The target was a restriction endonuclease from Pseudomonadota, or possibly one domain of it.

Target sequence: MIERGEKTADGTLIMAVAPAWHAILWVIMQNPECIHQIPPDKWEEIIAGAYEQDGFDVVLTPRSGDGGRDVIAEKRGWGSVRFIDQVKAYKPGHLVTADEVRSLVGVLHADQRASKGLVTTTSDFAPRILSDPSISPFLPTRLELVNGKALVERLSNLAAG

Starting minibinder: QSLEEEFIRIVASFIIDMIASFLEERRRKGSDSKDEREDLKEFLKELIDWIELLIKLYKKIQQ

The predicted pose of the binder on its target:
Amino acid sequence: MIERGEKTADGTLIMAVAPAWHAILWVIMQNPECIHQIPPDKWEEIIAGAYEQDGFDVVLTPRSGDGGRDVIAEKRGWGSVRFIDQVKAYKPGHLVTADEVRSLVGVLHADQRASKGLVTTTSDFAPRILSDPSISPFLPTRLELVNGKALVERLSNLAAG
Amino acid sequence: QSLEEEFIRIVASFIIDMIASFLEERRRKGSDSKDEREDLKEFLKELIDWIELLIKLYKKIQQ
């Protein structure tokens, strides 16, 4: 089946407007537990759509062996930026581990065009990630950690703006 | 306005926006695409998947 969207070296370019995240946000505002009922692949698309709404050119990378995709968000021009956002749609209590964050650090090392890496989760991060010496030197400028509460806040602010 | 009416309005708005996005993408590709039928088919699958998820979540809101 031919996938929708223009193919690029990094993956499939997302459409100019990805409206699904507005509808999903409305649902989450009615019942916050719905955040955990949304499949990971849909979260990847929601976050990509939010970046697109915020003015980025957005690509979803090809599915990995476990079906996951990264969101690559770029703005070109005078002060161009390239963000790589790894989405972890976990249940409450399933914390993102230091190993998972270090994996993104490795990706940033390999992609010299990347301005910042983000790990965005519907859950939270393991204790002591902020003090981990292999992670902390990258915070907050080269690496950003977004938990479920911060994710919903960001979506809400973007919808309002 | 009932919660159900608001949900229907949200879904209707979502459908309209998805169609507008698809049409804008088609406009950018131009009119000479031999894969137009496959693009439409994939779009419809995506649209249906999202609508089914929204309905599932709406049922959770009502619990």
């Amino acid at each position: 089946m031919i996938e929708r969207g223009e193919k690029t070296a990094d993956g499939t370019l997302i459409m100019a407007v990805a409206p699904a995240w507005h509808a999903i946000l409305w649902v989450i505002m009615q019942n916050p537990e719905c955040i955990h009922q949304i499949p990971p692949d849909k979260w990847e698309e929601i976050i990509a759509g939010a970046y697109e709404q915020d003015g980025f050119d957005v690509v979803l990378t090809p599915r990995s062996g476990d079906g996951g995709r990264d969101v690559i968000a770029e703005k070109r021009g005078w002060g161009s930026v390239r963000f790589i956002d790894q989405v972890k749609a976990y249940k409450p209590g399933h914390l993102v581990t230091a190993d998972e964050v270090r994996s993104l650090v490795g990706v940033l090392h390999a992609d010299q065009r990347a301005s910042k890496g983000l790990v965005t989760t519907t859950s939270d991060f393991a204790p002591r990630i902020l003090s981990d010496p292999s992670i902390s030197p990258f915070l907050p400028t080269r690496l950003e950690l977004v938990n479920g509460k911060a994710l919903v806040e960001r979506l809400s602010n973007l919808a309002a703006g | 306005q009932s919660l159900e009416e608001e949900f229907i309005r949200i879904v209707a708005s979502f459908i309209i926006d998805m169609i507008a996005s698809f049409l804008e993408e088609r406009r950018r590709k131009g009119s000479d695409s031999k894969d137009e039928r496959e693009d439409l088919k994939e779009f419809l699958k995506e649209l249906i998947d999202w609508i089914e998820l929204l309905i599932k979540l709406y049922k959770k809101i009502q619990q």

None of these binders was made or tested, and all structures and binding effects are predictions.

## Step 1

The starting design, the first reference, received K41G+K45G+L57V. Neither lysine had steady target contact, whereas Leu57 lay against the target's Val27, Cys34, Gln37 and Ile38. Relative to the reference, the mutations greatly weakened the predicted association and were discarded. No reliable pose emerged. The flexible glycines may have destabilized the binder's second helix, and valine may have underfilled the leucine's site.

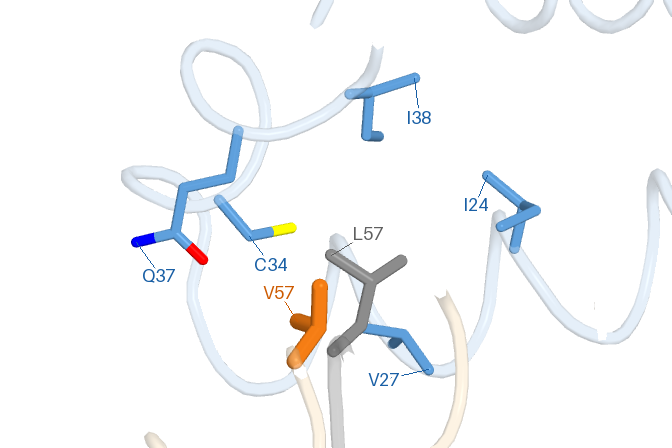
L57V near target Val27, Cys34 and Ile38, with the old side chain gray, the new one orange and target residues blue. Each close-up shows one of several predicted models, with close polar atoms joined by dashes; the discussion ignores those that don't recur across predictions.

## Step 2

D39H+L54R replaced Asp39, which grazed target Arg4, and Leu54, which rested on target Ala23. With the pair applied, predicted binding was sharply reduced, and the reference stood. The variant could not be placed confidently, plausibly because a long, charged arginine suited the nonpolar surface around Ala23 poorly.

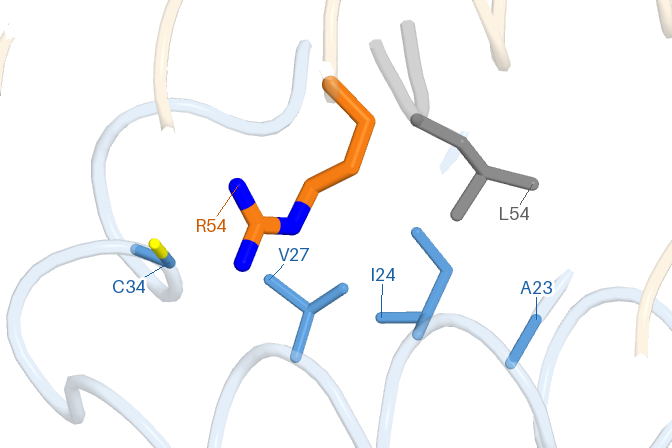
L54R, superposed on the reference pose, near target Ala23, Ile24 and Val27.

## Step 3

E6Y+W50Q altered Glu6, hydrogen-bonded to target Trp26, and Trp50, which covered target Ala20, Ile24, Lys42, Glu45 and Ile46. When the pair was introduced, modelled binding was greatly weakened, and both were dropped. No dependable pose remained. Loss of the broad aromatic surface was a likely cause, though Tyr6 may have contributed.

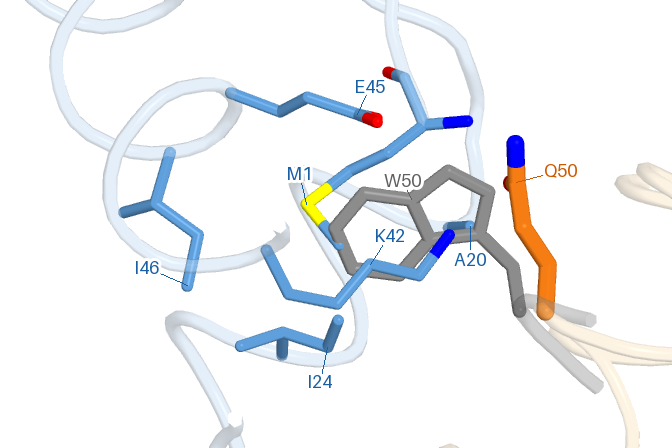
W50Q near target Ala20, Ile24, Lys42 and Glu45.

## Step 4

In E25M+K60F, the original Glu25 touched target Arg4 and hydrogen-bonded to the adjacent Gly5 backbone, while Lys60 touched target Cys34. The variant's predicted interaction gained strength, and it became the reference. Met25 only brushed target Glu3, but Phe60 spread across target Glu33, Cys34 and Gln37. The ring's wider packing may have outweighed the lost hydrogen bond, although neither mutation was tried alone.

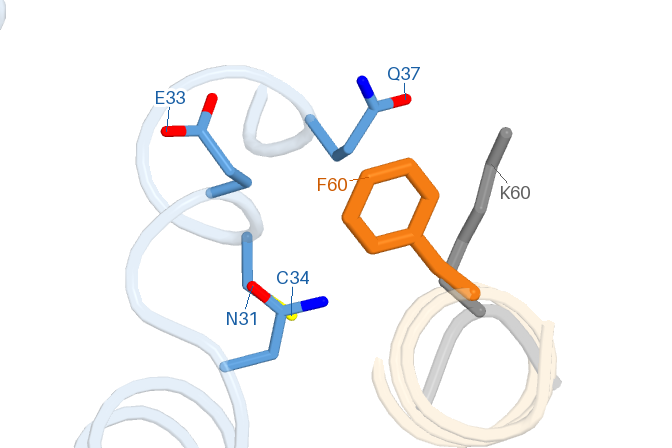
K60F near target Glu33, Cys34 and Gln37.

## Step 5

E6K+R28E reversed the charges of Glu6, beside target Trp26, and Arg28, which skimmed target Met15. The mutations did not appreciably alter the computed association and were not kept. Lys6 still leaned on Trp26 without the hydrogen bond, suggesting that bond was dispensable, and Glu28 remained peripheral.

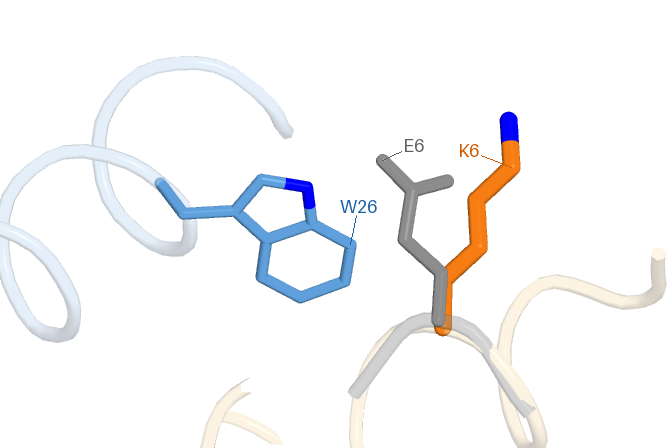
E6K beside target Trp26.

## Step 6

L3M+E46D changed Leu3, against target Trp26 and Gln30, and Glu46, salt-bridged to target Arg4. With both applied, predicted binding was maintained, and the reference stayed. Met3 kept the leucine's partners, while the shorter Asp46 lost steady contact. The salt bridge apparently contributed little.

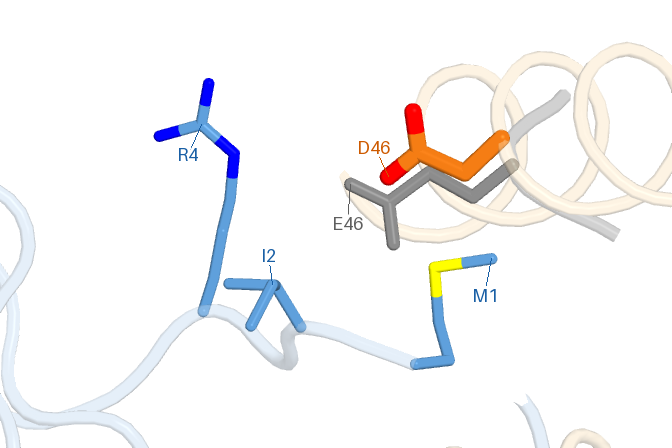
E46D near target Met1, Ile2 and Arg4.

## Step 7

E6Q+R28Y revisited Glu6 on target Trp26 and Arg28 near target Met15. When it was introduced, modelled binding was left essentially unchanged, as was the reference. Gln6 packed without hydrogen bonding, and Tyr28 settled onto Met15. Both positions seemed tolerant of varied chemistry.

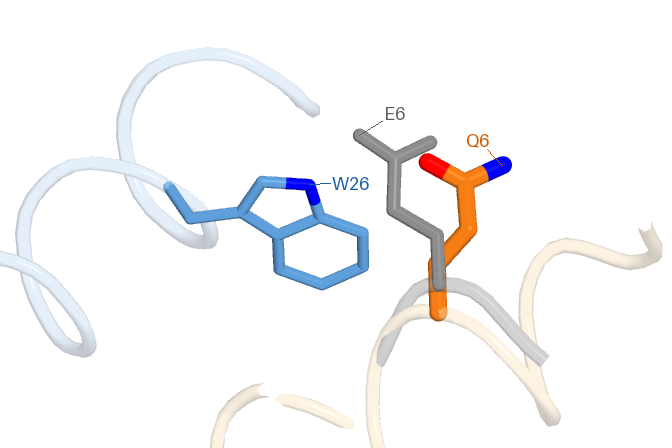
E6Q beside target Trp26.

## Step 8

L53Y+I61Y enlarged Leu53, which met target Ile24, Pro39 and Lys42, and Ile61, which met target Gln30 and Asn31. The variant's predicted interaction lost much of the reference's strength, and it was rejected. No trustworthy pose was found, perhaps because one or both sites lacked room for tyrosine.

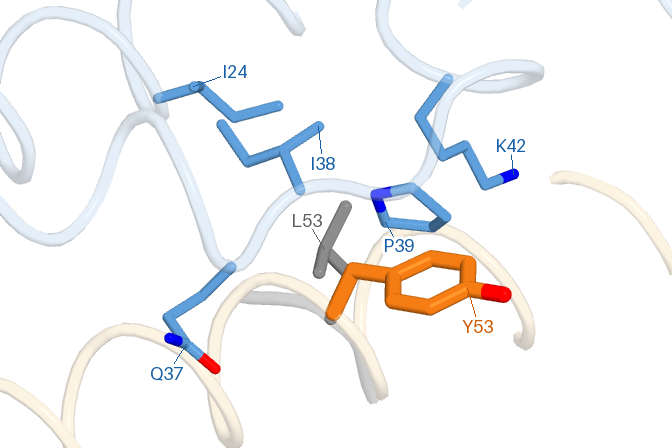
L53Y near target Ile24, Pro39 and Lys42.

## Step 9

L53Y+Y58F+F60L combined the same Leu53 replacement with changes to Tyr58, which grazed target Trp26, and Phe60, on target Glu33, Cys34 and Gln37. Relative to the reference, the set greatly weakened the computed association and was discarded. Phe58 engaged Trp26, but Tyr53 lost target Ile24 and Leu60 retained only Gln37. Poorer packing at either of those two sites could explain the decline.

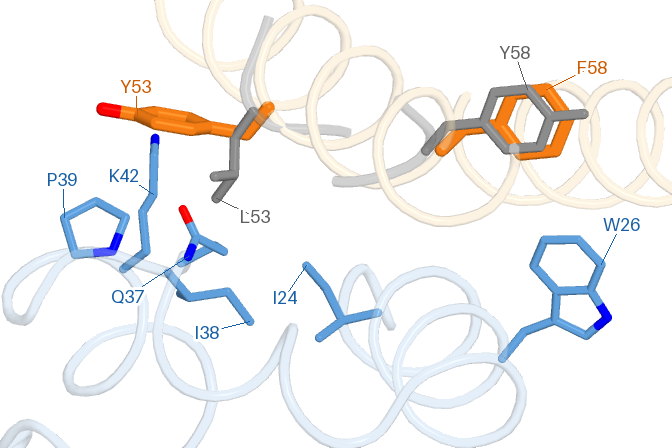
L53Y and Y58F near target Ile24, Trp26, Pro39 and Lys42.

## Step 10

F7V+F14Y changed Phe7, against target Trp26, and Phe14, against target Ala20. With the pair applied, expected binding was strongly reduced, so the reference stood. Both contacts survived, and Tyr14 added a hydrogen bond to the backbone of target Met1. The contacts thus offered no clear explanation, although valine probably covered less of Trp26.

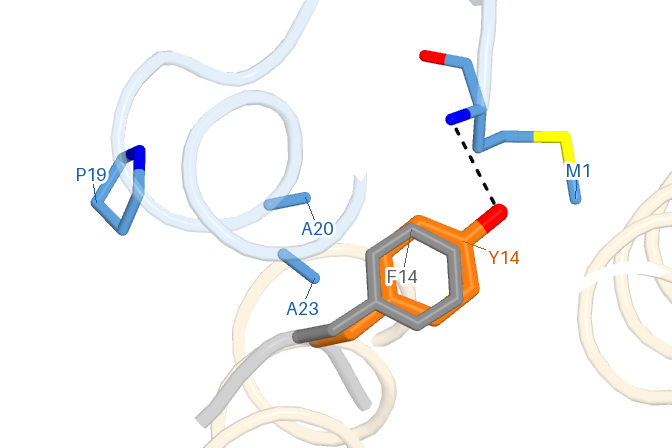
F14Y near target Met1 and Ala20.

## Step 11

F7L+R28K+I61V trimmed Phe7 on target Trp26, Arg28 near target Met15, and Ile61 on target Gln30 and Asn31. When these mutations were introduced, predicted binding was weakened, and none was kept. Each new residue met the same partners, leaving the cause uncertain. Together with step 10, the result hinted that position 7 preferred an aromatic ring.

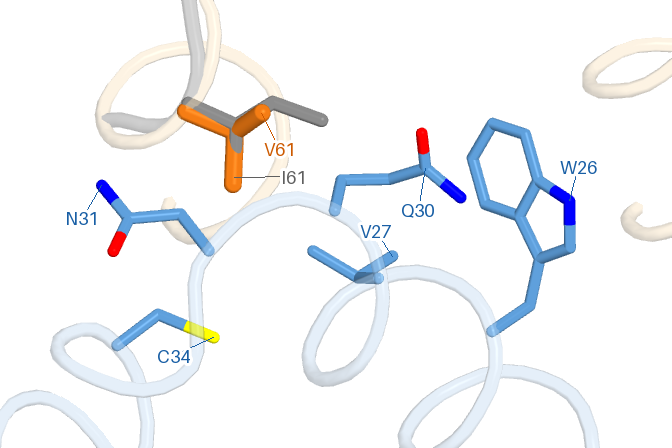
I61V near target Gln30 and Asn31.

## Step 12

F14E+D17N+E24Q altered Phe14 on target Ala20, Asp17 on target Pro19, and Glu24, which had no steady partner. The variant's modelled interaction kept roughly the strength of the reference, which remained in place. Glu14 packed around Ala20 and hydrogen-bonded to target His22 and the backbone of Trp21 and His22, while Asn17 and Gln24 made no lasting contact. The new bonds may have offset the loss of the ring and the Pro19 contact.

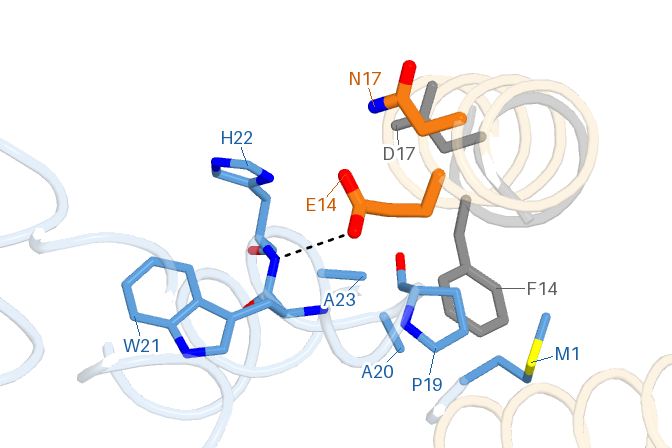
F14E and D17N near target Pro19, Ala20, Trp21 and His22.

## Step 13

E24F+I61A replaced the unengaged Glu24 and shortened Ile61, beside target Gln30 and Asn31. The pair scarcely altered the predicted association and was not adopted. Phe24 found no partner, and Ala61 barely reached the target. Bulk at position 61 therefore seemed unnecessary, casting further suspicion on F7L in step 11.

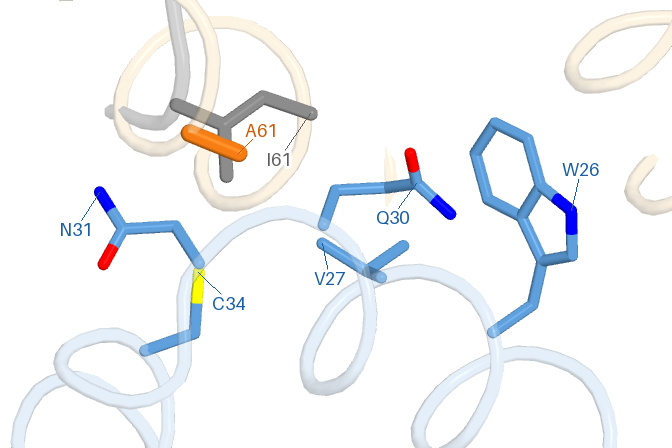
I61A near target Val27, Gln30, Asn31 and Cys34.

## Step 14

E24R+L53A changed the free Glu24 again, along with Leu53 on target Ile24, Pro39 and Lys42. With both applied, computed binding was reduced, and the reference was retained. Arg24 grazed target Val17, Ala53 held only Lys42, and binder Trp50 lost target Ala20. Alanine was probably too small for a site where tyrosine had seemed too large.

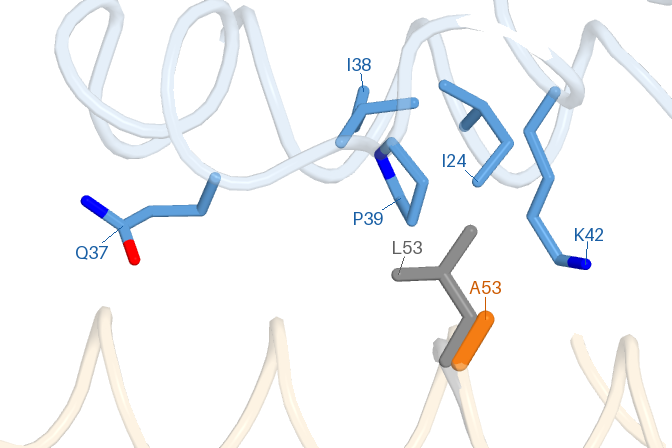
L53A near target Ile24, Pro39 and Lys42.

## Step 15

E46L+W50Y replaced Glu46, paired with target Arg4, and Trp50, then on target Ala20, Ile24, Lys42 and Ile46. When the mutations were introduced, predicted binding was improved, and the variant became the reference. Leu46 lay against target Leu13 and Val17. Tyr50 met target Val17, Ala20 and Lys42 and hydrogen-bonded to Glu45. The pair plausibly traded an expendable salt bridge for nonpolar packing while, unlike W50Q, keeping an aromatic ring.

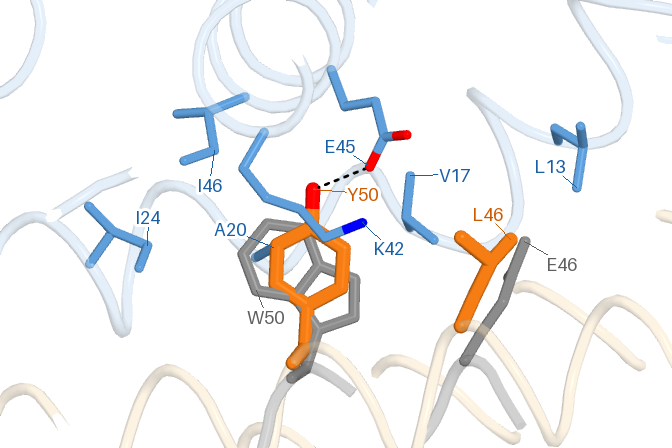
W50Y and E46L near target Leu13, Val17, Lys42 and Glu45.

## Step 16

I10M+V11L+Y58F altered Ile10, on target Ala23 and Trp26, along with Val11 and Tyr58, neither then in steady contact. The variant's computed interaction gained strength over the reference, and all three were carried forward. Met10 kept both partners, Leu11 had none, and Phe58 packed against Trp26. A better nonpolar enclosure of that tryptophan was one possible reason, but no mutation could be credited separately.

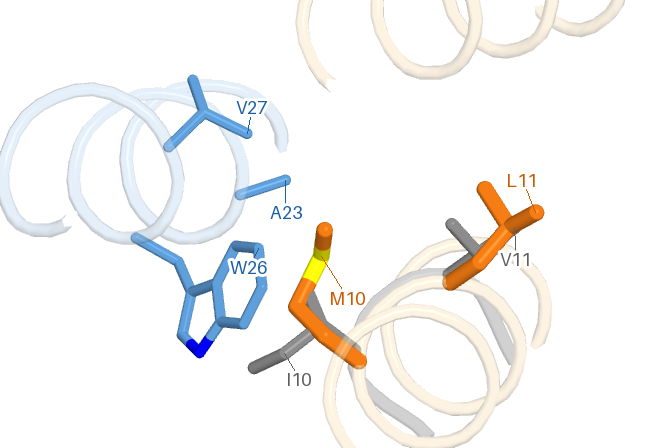
I10M and V11L with target Ala23, Trp26 and Val27.

## Step 17

L3M+L46F changed Leu3, on target Trp26, and Leu46, on target Leu13 and Val17. Relative to the reference, the pair weakened the predicted association and was dropped. Met3 shifted to target Gln30 and Phe46 to target Met1 and Ala20, while binder Ser21 and Phe22 lost target Ala16. Since L3M had been tolerated in step 6, the bulkier Phe46 was the likelier cause.

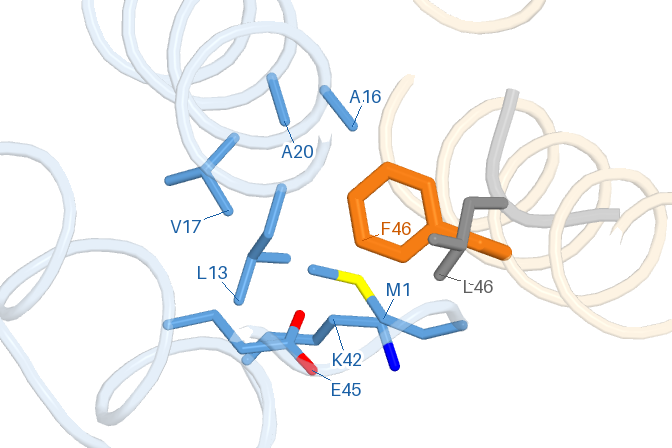
L46F near target Met1, Leu13, Val17 and Ala20.

## Step 18

R28A+D49N+L57H replaced Arg28 on target Met15, Asp49 in a salt bridge with target Lys42, and Leu57 among target Val27, Cys34, Gln37 and Ile38. With these applied, modelled binding was greatly reduced, and the reference stood. The pose became uncertain. A polar histidine probably suited the leucine's largely nonpolar site badly, and neutralizing Asp49 may have added to the cost.

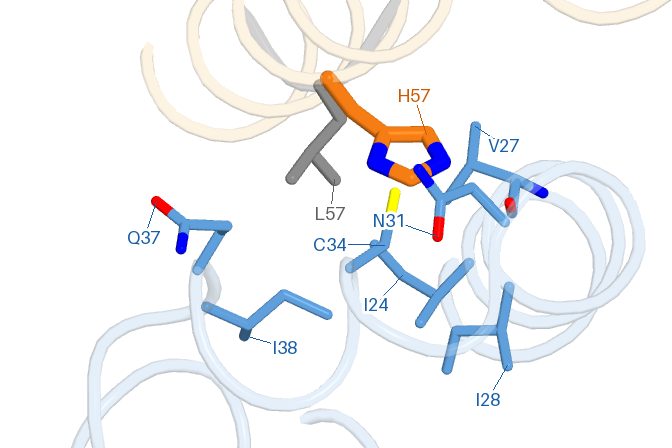
L57H, superposed on the reference pose, near target Val27, Cys34, Gln37 and Ile38.

## What the predictions favored

The best design came from step 16 and carried I10M+V11L+E25M+E46L+W50Y+Y58F+K60F. It was predicted to bind far better than the start, with a confidently modelled interface.

Final sequence: QSLEEEFIRMLASFIIDMIASFLEMRRRKGSDSKDEREDLKEFLKLLIDYIELLIKLFKFIQQ

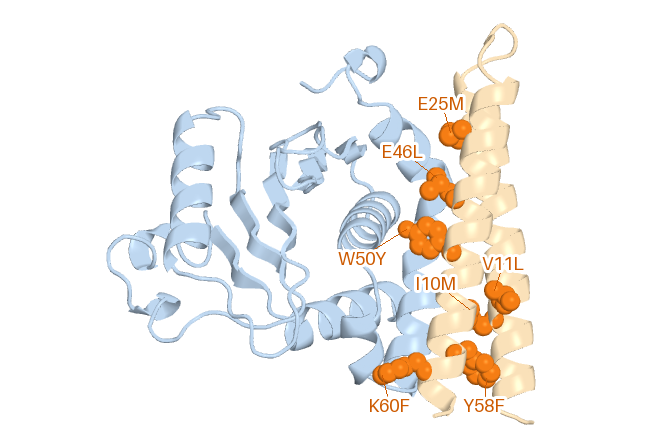
The final complex, with the target pale blue, the binder pale orange and side chains differing from the start as orange spheres.

Because mutations came in groups, preferences at single positions remained inferences. On the binder's second helix, the predictions favored nonpolar side chains matched in size to their sites: Leu46 on target Leu13 and Val17, Leu53 on target Pro39 and Lys42, Leu54 on target Ala23, and Leu57 between target Val27 and Ile38. Alongside them, Tyr50 offered a ring and a hydrogen bond to target Glu45, Asp49 paired with target Lys42, and Phe60 covered target Glu33, Cys34 and Gln37. Target Trp26 was best served by an aromatic Phe7, accompanied by Leu3, Met10 and Phe58.

Binder positions 6, 24, 28 and 61 accepted quite different side chains, and position 14 accommodated a hydrogen-bonding glutamate. The predictions disfavored glycines within the second helix, charged or polar residues at 54 and 57, loss of the ring at 7 or 50, smaller side chains at 53 or 57, and bulky rings at 46 or 53.